# Fitting a nanobody to a DUF1934 protein

The starting design is a 125-residue nanobody set against a DUF1934 family protein from Gemella. Every structure and binding outcome here is predicted, and none is measured. Residues are numbered sequentially along each chain, without an antibody numbering scheme.

Target sequence: MNIKIITYVDNKKLLSEKYDGIYIECDKKYILEYTDKNKKKYKIVIDKNKDNVSIIKEGNSMDISGAKSLSVYGTDYGVINLETKLLNVEKLERNNFVRFEIIYKLYFSKFDSQENKLQILININS

Starting nanobody: QVQLQESGGGLVQAGGSLRLSCAASGRLISRMLIGWFRKAPGKEREFVAAIFLARGQEYYADSVKGRFAFSRDNAKNTVYLQMNSLKPEDTAVYYCVAFNLTLDPGRFPNGDEYWGQGTQVTVSS

Folding the sequences together gives this model.
């Protein structure tokens, strides 16, 4: 399946990438799995009740929930603990595609944060 | 914009200590990761240590863990690296680096990088 992911930071488009991957709807979750050009593996897990999103890179999971909580963010130099809060999850389904929009906050400190928006477009007829 | 100036390098005998300083001429903000890389002749540049300013969380390469430690002086806008039990293999040019985190999930460091000019550390046997 063709997967397009657009990342916005504070309403500015930061990154747009296309991947080949899989989209799976399970009983309680939506699951995306894909590999980047450097062969690094990614997984995005979206709870159907829209209260949690997990972003997993190479086994390091950032779990993002509606309550402000500490999440683990993996880097090439180790793991950083960041506070996160899930703000919104939207799903739109049509005959040819599924689209997710995920909005969450990252808090670097009490007074320093950014708002991330992921727009995920999955082309079903690929 | 951040400019970084290292100091505190020099010649020391094995088993000795040095303290590196990295003074910033711009504002160090909570979302920055600031740290040290080193380059020895004939070797690739390698990670030494870093601190995430927002949480005070410290990262060390295995080769320096337990021997090197961070500290800060916020009034002077400076971070320090205390290097103890120095070995000849610690000989390198040490670079201070600041990374302004602009997070794309799964990528780090991302955004602006600011590099110092380097300070030589030489450990004699």
């Amino acid at each position: 399946m063709n997967i397009k992911i657009i990342t916005y930071v504070d309403n500015k488009k930061l990154l747009s990438e296309k991947y080949d991957g899989i989209y799976i709807e399970c009983d309680k979750k939506y699951i995306l799995e894909y590999t980047d050009k450097n062969k690094k593996k990614y997984k995005i897990v979206i709870d159907k009740n829209k209260d949690n999103v997990s972003i997993i890179k190479e086994g390091n999971s950032m779990d993002i929930s509606g309550a402000k909580s500490l999440s683990v963010y993996g880097t090439d130099y180790g793991v950083i603990n960041l506070e996160t809060k899930l703000l919104n999850v939207e799903k739109l389904e049509r005959n040819n595609f599924v689209r997710f929009e995920i909005i969450y906050k990252l808090y670097f400190s009490k007074f320093d944060s950014q708002e991330n928006k992921l727009q995920i477009l999955i082309n079903i007829n690929s | 914009q951040v400019q970084l100036q290292e100091s505190g390098g020099g010649l020391v005998q094995a088993g000795g200590s040095l303290r590196l300083s990295c003074a910033a001429s711009g504002r160090l903000i909570s979302r920055m990761l600031i740290g040290w890389f080193r380059k020895a002749p004939g070797k690739e540049r390698e990670f030494v240590a870093a601190i995430f300013l927002a949480r005070g969380q410290e990262y060390y390469a295995d080769s320096v863990k337990g021997r090197f430690a961070f500290s800060r002086d916020n009034a002077k806008n400076t971070v320090y690296l205390q290097m103890n039990s120095l070995k000849p293999e610690d000989t390198a040019v040490y670079y201070c680096v600041a990374f302004n985190l602009t997070l794309d999930p799964g990528r780090f460091p991302n955004g602006d990088e600011y590099w110092g000019q380097g300070t030589q550390v030489t450990v004699s046997s």

The nanobody sits mainly on the target's strands. In CDR1, S30 hydrogen-bonds to target D112, while R31 forms a salt bridge with it and touches target F108, S113 and Q114. In CDR2, F52 covers target I80, L82 and F108, R55 pairs with target E83, and Q57 and Y59 hydrogen-bond to the backbone of target N81 and V79. Framework residues F37 and F47 lie against the target's loop residue Y77. In CDR3, L103 meets target L106, P105 meets target I55, and F108 rests on target Y73 and T75.

Substitutions always refer to the nanobody. Each variant is built on the running best, initially the starting design.

## 1. R31S + P105I

The R31S + P105I variant, set against the running best, is predicted to be a weaker binder. Serine lacks the charge and reach with which R31 engages target D112, while isoleucine loosens the CDR3 backbone beside target I55. The variant has no reliable pose, so either could be responsible.

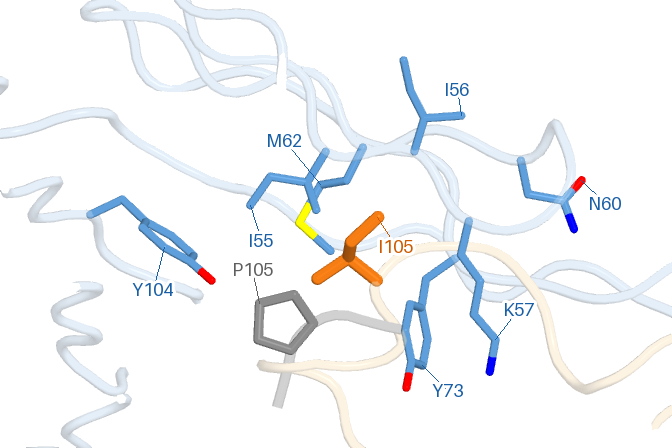
P105I near target I55, M62 and Y73, with the old side chain gray, the new one orange and target residues blue. These views use one predicted model apiece and draw its polar contacts as dashes; some don't hold up in repeat predictions, and the text doesn't count them.

## 2. R31Y + L101M

For R31Y + L101M, the computed call is weakened binding. Tyrosine is large but cannot form the salt bridge to target D112. L101 only grazes target I80, F108 and Q114, making the lost arginine the likelier cause, although the variant's placement is uncertain.

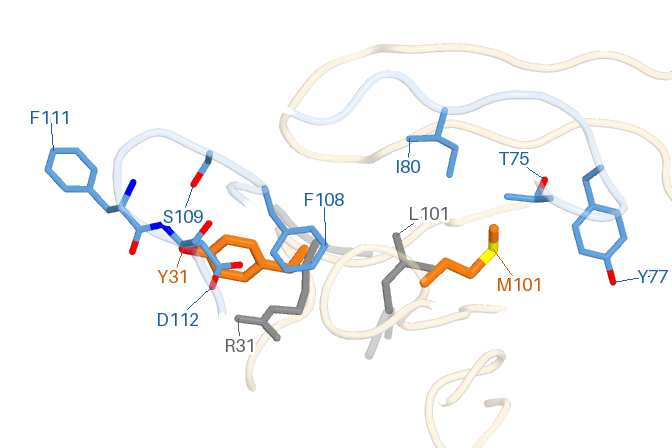
R31Y + L101M laid onto the earlier pose, with target I80, F108 and D112.

## 3. Q57P + T102V + F108T

The model indicates impaired binding for Q57P + T102V + F108T. Proline cannot supply Q57's hydrogen bond to the target N81 backbone, and threonine removes the ring covering target Y73 and T75. T102 has only glancing contacts to lose. Without a dependable pose, these effects cannot be separated.

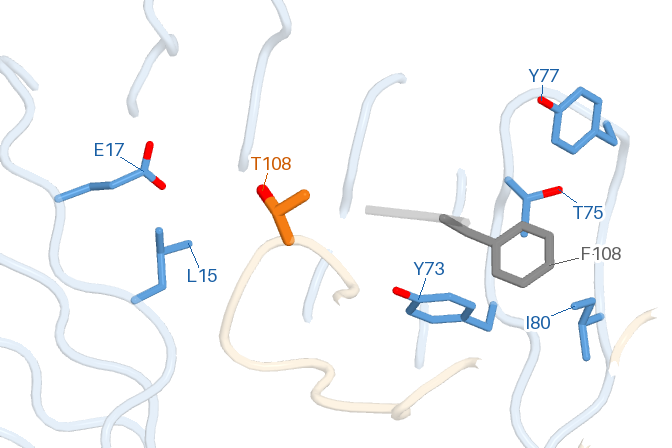
F108T laid onto the earlier pose, near target Y73, T75 and Y77.

## 4. S30N + D104V

The S30N + D104V variant gains predicted affinity and becomes the running best. Nanobody D104 only skirts target T7, L14, L15 and Y73, whereas valine settles against target T7 and N116. Removing a charge from these uncharged surroundings plausibly helps.

N30 gives up serine's hydrogen bond to target D112, and R55 slips off target E83. In exchange, R31 adds a salt bridge to target D10, T102 makes a backbone hydrogen bond with target N116, and L103 reaches target M62.

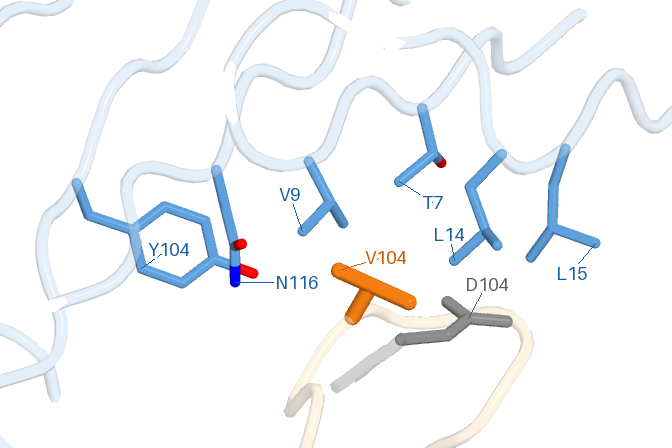
D104V beside target T7, L14, L15 and N116.

## 5. F108Y + N110P

When F108Y + N110P is applied, binding is expected to weaken sharply. Nanobody F108 now nestles among target I55, K57, M62 and Y73, where an added hydroxyl may fit poorly. Proline also removes the donors with which N110 could hydrogen-bond to target D76. No convincing pose emerges.

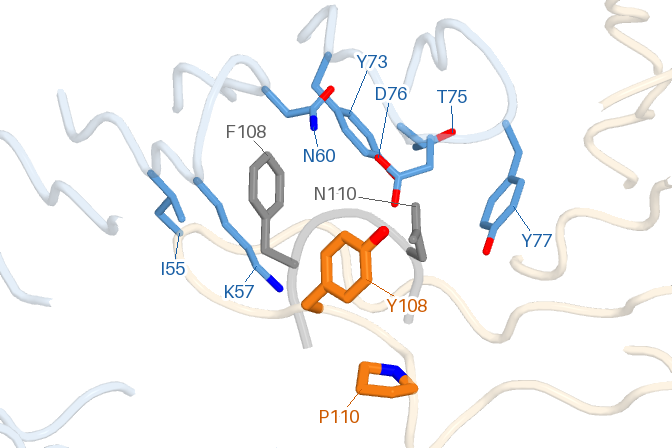
F108Y + N110P laid onto the earlier pose, near target I55, K57, Y73 and D76.

## 6. L103V + N110K

Following L103V + N110K, the nanobody is predicted to bind much more weakly. Valine shortens the side chain touching target M62, Y73 and L106 and branches close to the backbone. Lysine might seem suited to target D76, but may be unable to reproduce asparagine's short-range hydrogen bonds. The docking is too uncertain to tell.

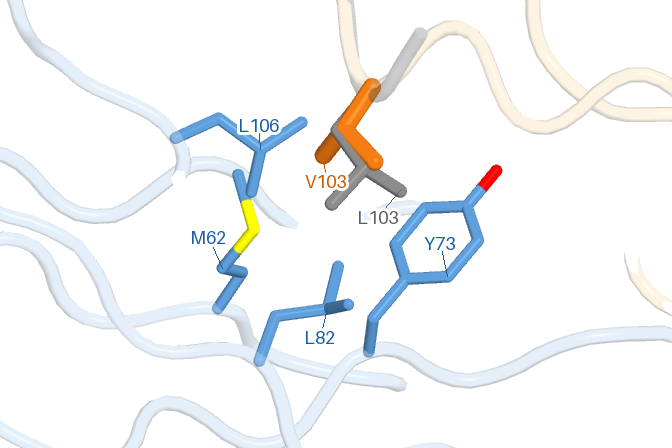
L103V among target M62, Y73, L82 and L106.

## 7. R55H + R107W + E113V

Compared with the running best, R55H + R107W + E113V is a far weaker binder in the model. All three change charged residues with modest roles: R107 leans on target L15, R55 brushes target N81 and E83, and E113 brushes target Y77. These contacts do not explain so large a loss, and the variant cannot be placed reliably.

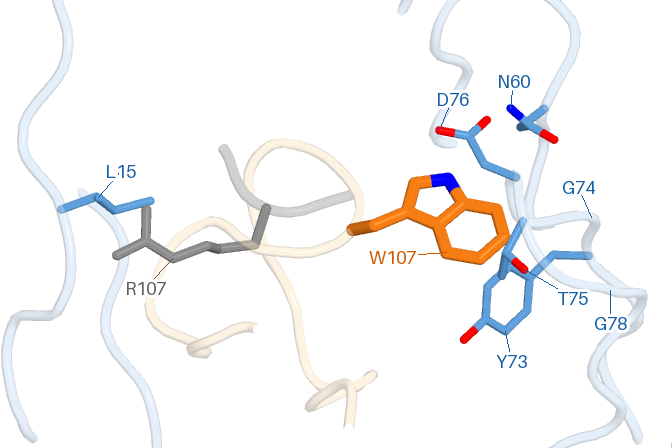
R107W laid onto the earlier pose, with target L15, Y73 and D76.

## 8. R55K + F108I

The prediction for R55K + F108I is greatly weakened binding. Lysine keeps the charge at a lightly engaged position, so suspicion falls on isoleucine. Although hydrophobic, it lacks the flat ring that spreads across target I55, M62 and Y73. This remains an inference, since the pose is unresolved.

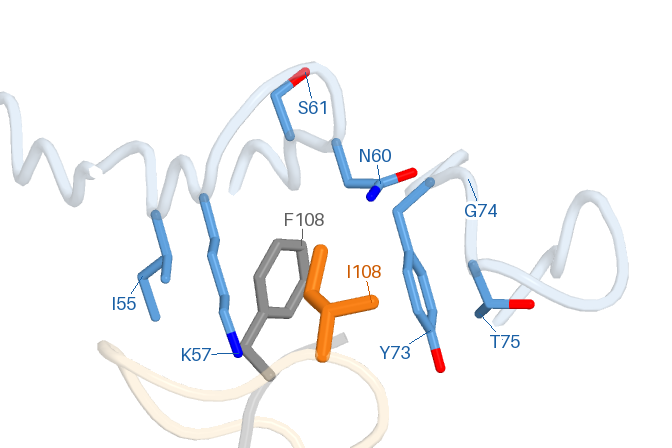
F108I laid onto the earlier pose, among target I55, K57, N60 and Y73.

## 9. L103V + F108Y + P109I

Modelling L103V + F108Y + P109I gives impaired binding. Two earlier substitutions return, joined by the loss of a proline that rests on target N60, Y73 and T75. All three alter CDR3 residues touching target Y73, which may unsettle the loop. Again, no trustworthy pose is found.

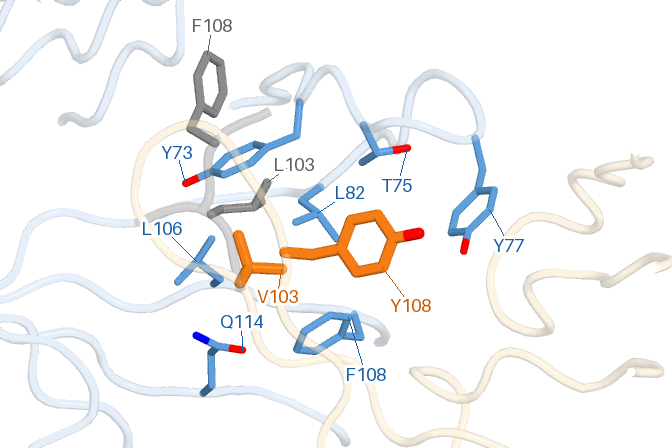
L103V + F108Y near target Y73, T75, L82 and L106.

## 10. Y59F + F99W + L103A

The Y59F + F99W + L103A variant gains computed affinity and is carried forward. The pose shifts. A103 leaves leucine's site by target M62, Y73 and L106 for one lined by target T7, N116 and L118, keeping its backbone hydrogen bond to target Y104. A small side chain may permit this seating.

F59 loses tyrosine's hydrogen bond to target V79 but lies along target Y77 through I80, while Q57 bonds to the backbone of target V79 and N81. W99 only grazes target Y77, and R31 and T102 lose their hydrogen bonds to target Q114. The gain belongs to the three substitutions together.

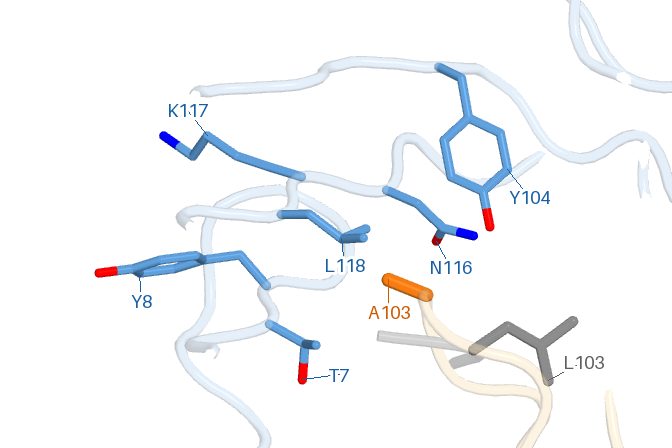
L103A near target T7, Y104, N116 and L118, with the old nanobody laid onto the new pose.

## 11. L33I + R55N

With L33I + R55N, binding should strengthen according to the model, making this the running best. Position 33 touches target I80 before and after. The clearer change is at 55, where a loosely engaged arginine gives way to a short amide that hydrogen-bonds to the target N81 backbone. That bond may help offset the loss of R107's salt bridge to target E17.

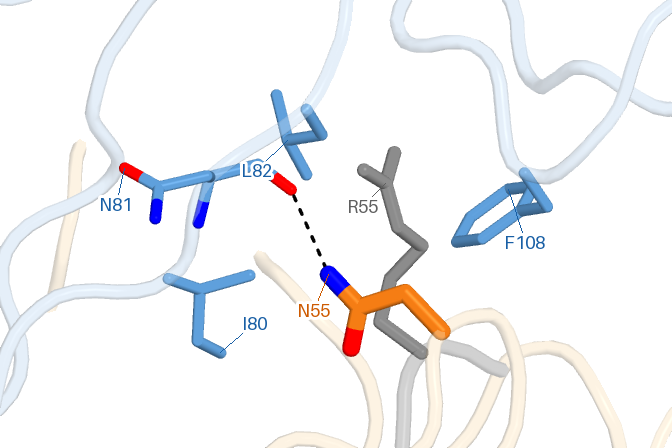
R55N beside target I80, N81, L82 and F108.

## 12. I33D + L101H

After I33D + L101H, the nanobody is expected to bind far more weakly. D33 hydrogen-bonds to target Y77 but abandons target I80. H101 keeps contact with target Y73 while losing target L106 and the backbone bond to target Q114. R107 regains target E17, yet new polar contacts appear to be poor compensation for lost hydrophobic packing.

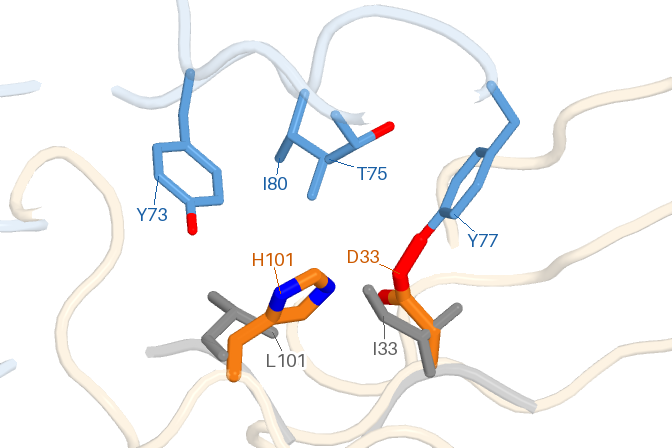
I33D + L101H near target Y73, Y77 and I80, with the old nanobody laid onto the new pose.

## 13. W99F + A103S

The W99F + A103S variant is a much weaker predicted binder than the running best. Position 99 has little contact either way. S103 keeps the backbone bond to target Y104 but leaves target T7, N116 and L118. The pose shifts, and L101 loses target L106 and Q114. A hydroxyl may be unwelcome in alanine's niche, though an indirect role for tryptophan cannot be excluded.

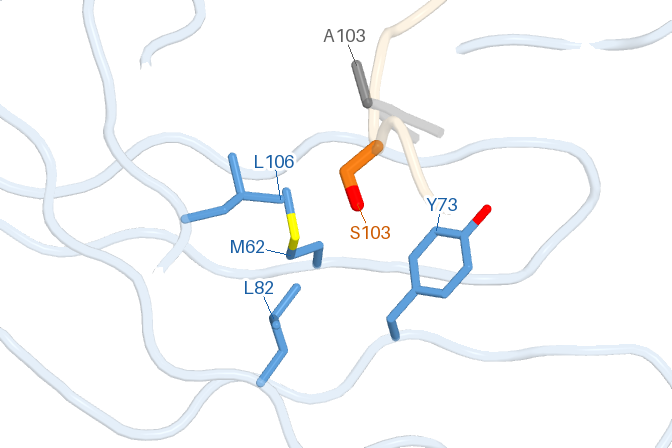
A103S near target M62, Y73 and L106, with the old nanobody laid onto the new pose.

## 14. I33N + A103T

For I33N + A103T, the modelled call is greatly weakened binding. Like aspartate, N33 trades target I80 for a hydrogen bond to target Y77, suggesting that polarity is a problem even without charge. T103 retains target T7 and N116 but loses L118, and P105 loses its backbone bond to target Y42. Either substitution could account for the loss.

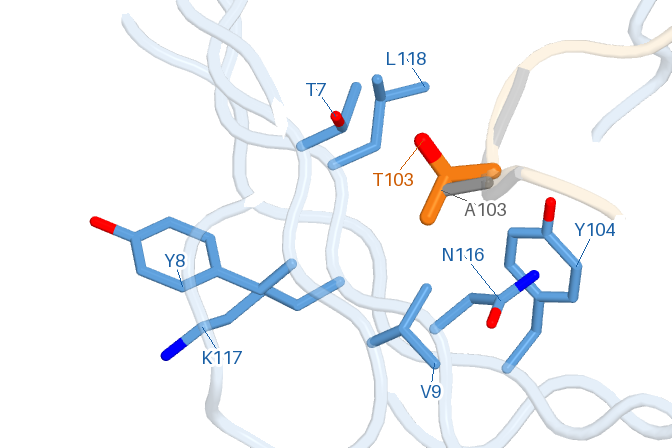
A103T among target T7, Y104, N116 and L118.

## 15. R31H + F52W + N55F

The model returns impaired binding for R31H + F52W + N55F. H31 hydrogen-bonds to target D112 but lacks arginine's salt bridges to it and to target D10. W52 turns toward target Y73 and T75, while F55 takes over the patch of target I80, L82 and F108. The patch stays covered, but both N55's and Q57's bonds to the target N81 backbone disappear, a likely cost.

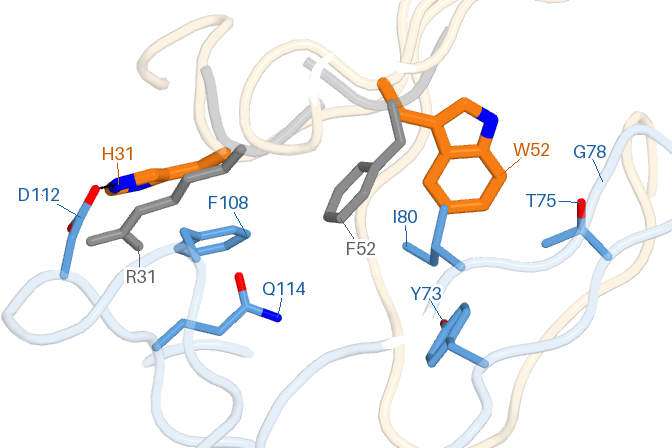
R31H + F52W with target Y73, I80, F108 and D112.

## 16. P105G + F108Y

The P105G + F108Y variant loses predicted affinity. P105 rests on target M62, Y73 and G74 and makes a backbone bond to target Y42. Glycine keeps none of this, bonding through its backbone to target Y73 instead, and probably loosens the loop. Nanobody Y108 loses a backbone bond to target D76, and L101 again leaves target L106 and Q114.

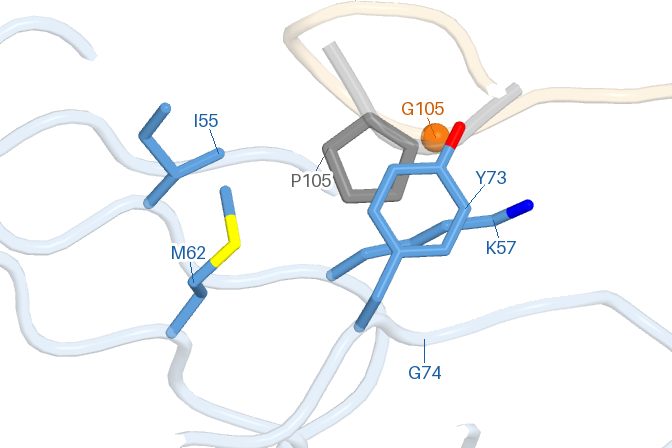
P105G near target M62, Y73 and G74.

## 17. I33V + E113K

When I33V + E113K is applied, binding is predicted to strengthen, and both substitutions are kept. V33 stays nonpolar but touches target I80 only lightly, and K113 just brushes target Y77. These contacts explain little, so the benefit may be indirect. R107 regains its salt bridge to target E17 and contacts target D36, while L101 reaches target F108. Nanobody F108 loses its backbone bond to target D76.

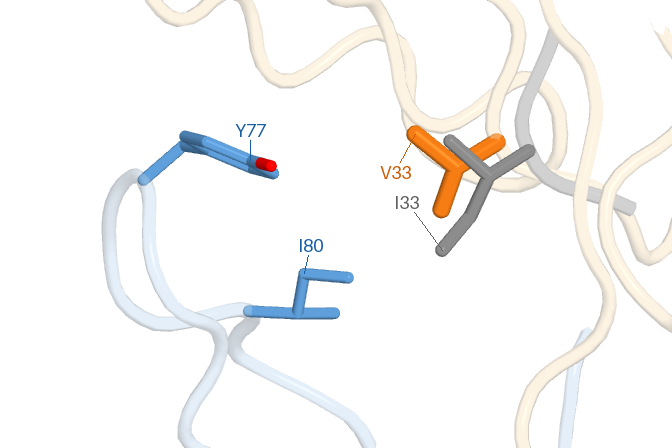
I33V beside target Y77 and I80.

## The resulting design

This last variant is the best overall, with a confidently modelled interface and far stronger predicted binding than the start. It carries S30N, L33V, R55N, Y59F, F99W, L103A, D104V and E113K.

Final nanobody: QVQLQESGGGLVQAGGSLRLSCAASGRLINRMVIGWFRKAPGKEREFVAAIFLANGQEFYADSVKGRFAFSRDNAKNTVYLQMNSLKPEDTAVYYCVAWNLTAVPGRFPNGDKYWGQGTQVTVSS

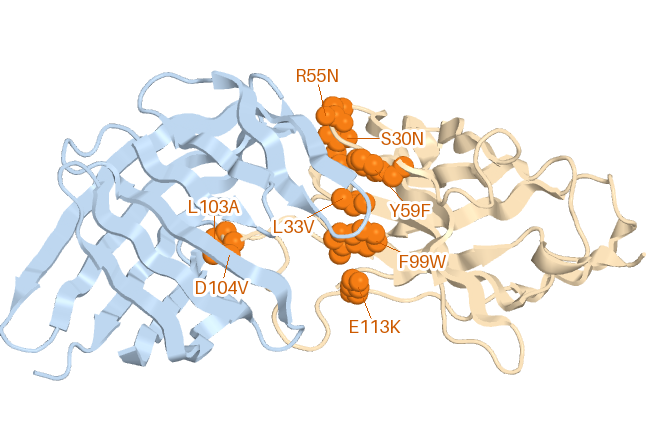
The final complex, with the target pale blue, the nanobody pale orange and side chains that differ from the start as orange spheres.

## What this target wants

Because every variant changes several residues, the preferences at single positions are inferences. The predictions favor arginine at nanobody position 31, bridging target D10 and D112. They favor aromatic cover from F52 over target I80, L82 and F108, and from F37, F47, F59 and W99 around target Y77. The amides of N55 and Q57 suit the target backbone at N81 and V79, and position 33 does best with a nonpolar side chain.

In CDR3, the favored arrangement places L101 on target Y73, L106 and F108, a small A103 against target T7, N116 and L118, and V104 against target Y42 and L118. T102 hydrogen-bonds to target Y73, P105 rests on target M62 and Y73, and R107 pairs with target E17 and D36 despite the nearby target K37.

The predictions discourage replacing nanobody R31, L101, P105, F108 or N110, putting polar residues at 33, or using valine, serine or threonine at 103. At this site, a new hydrogen bond seems a poor trade when it costs close nonpolar packing.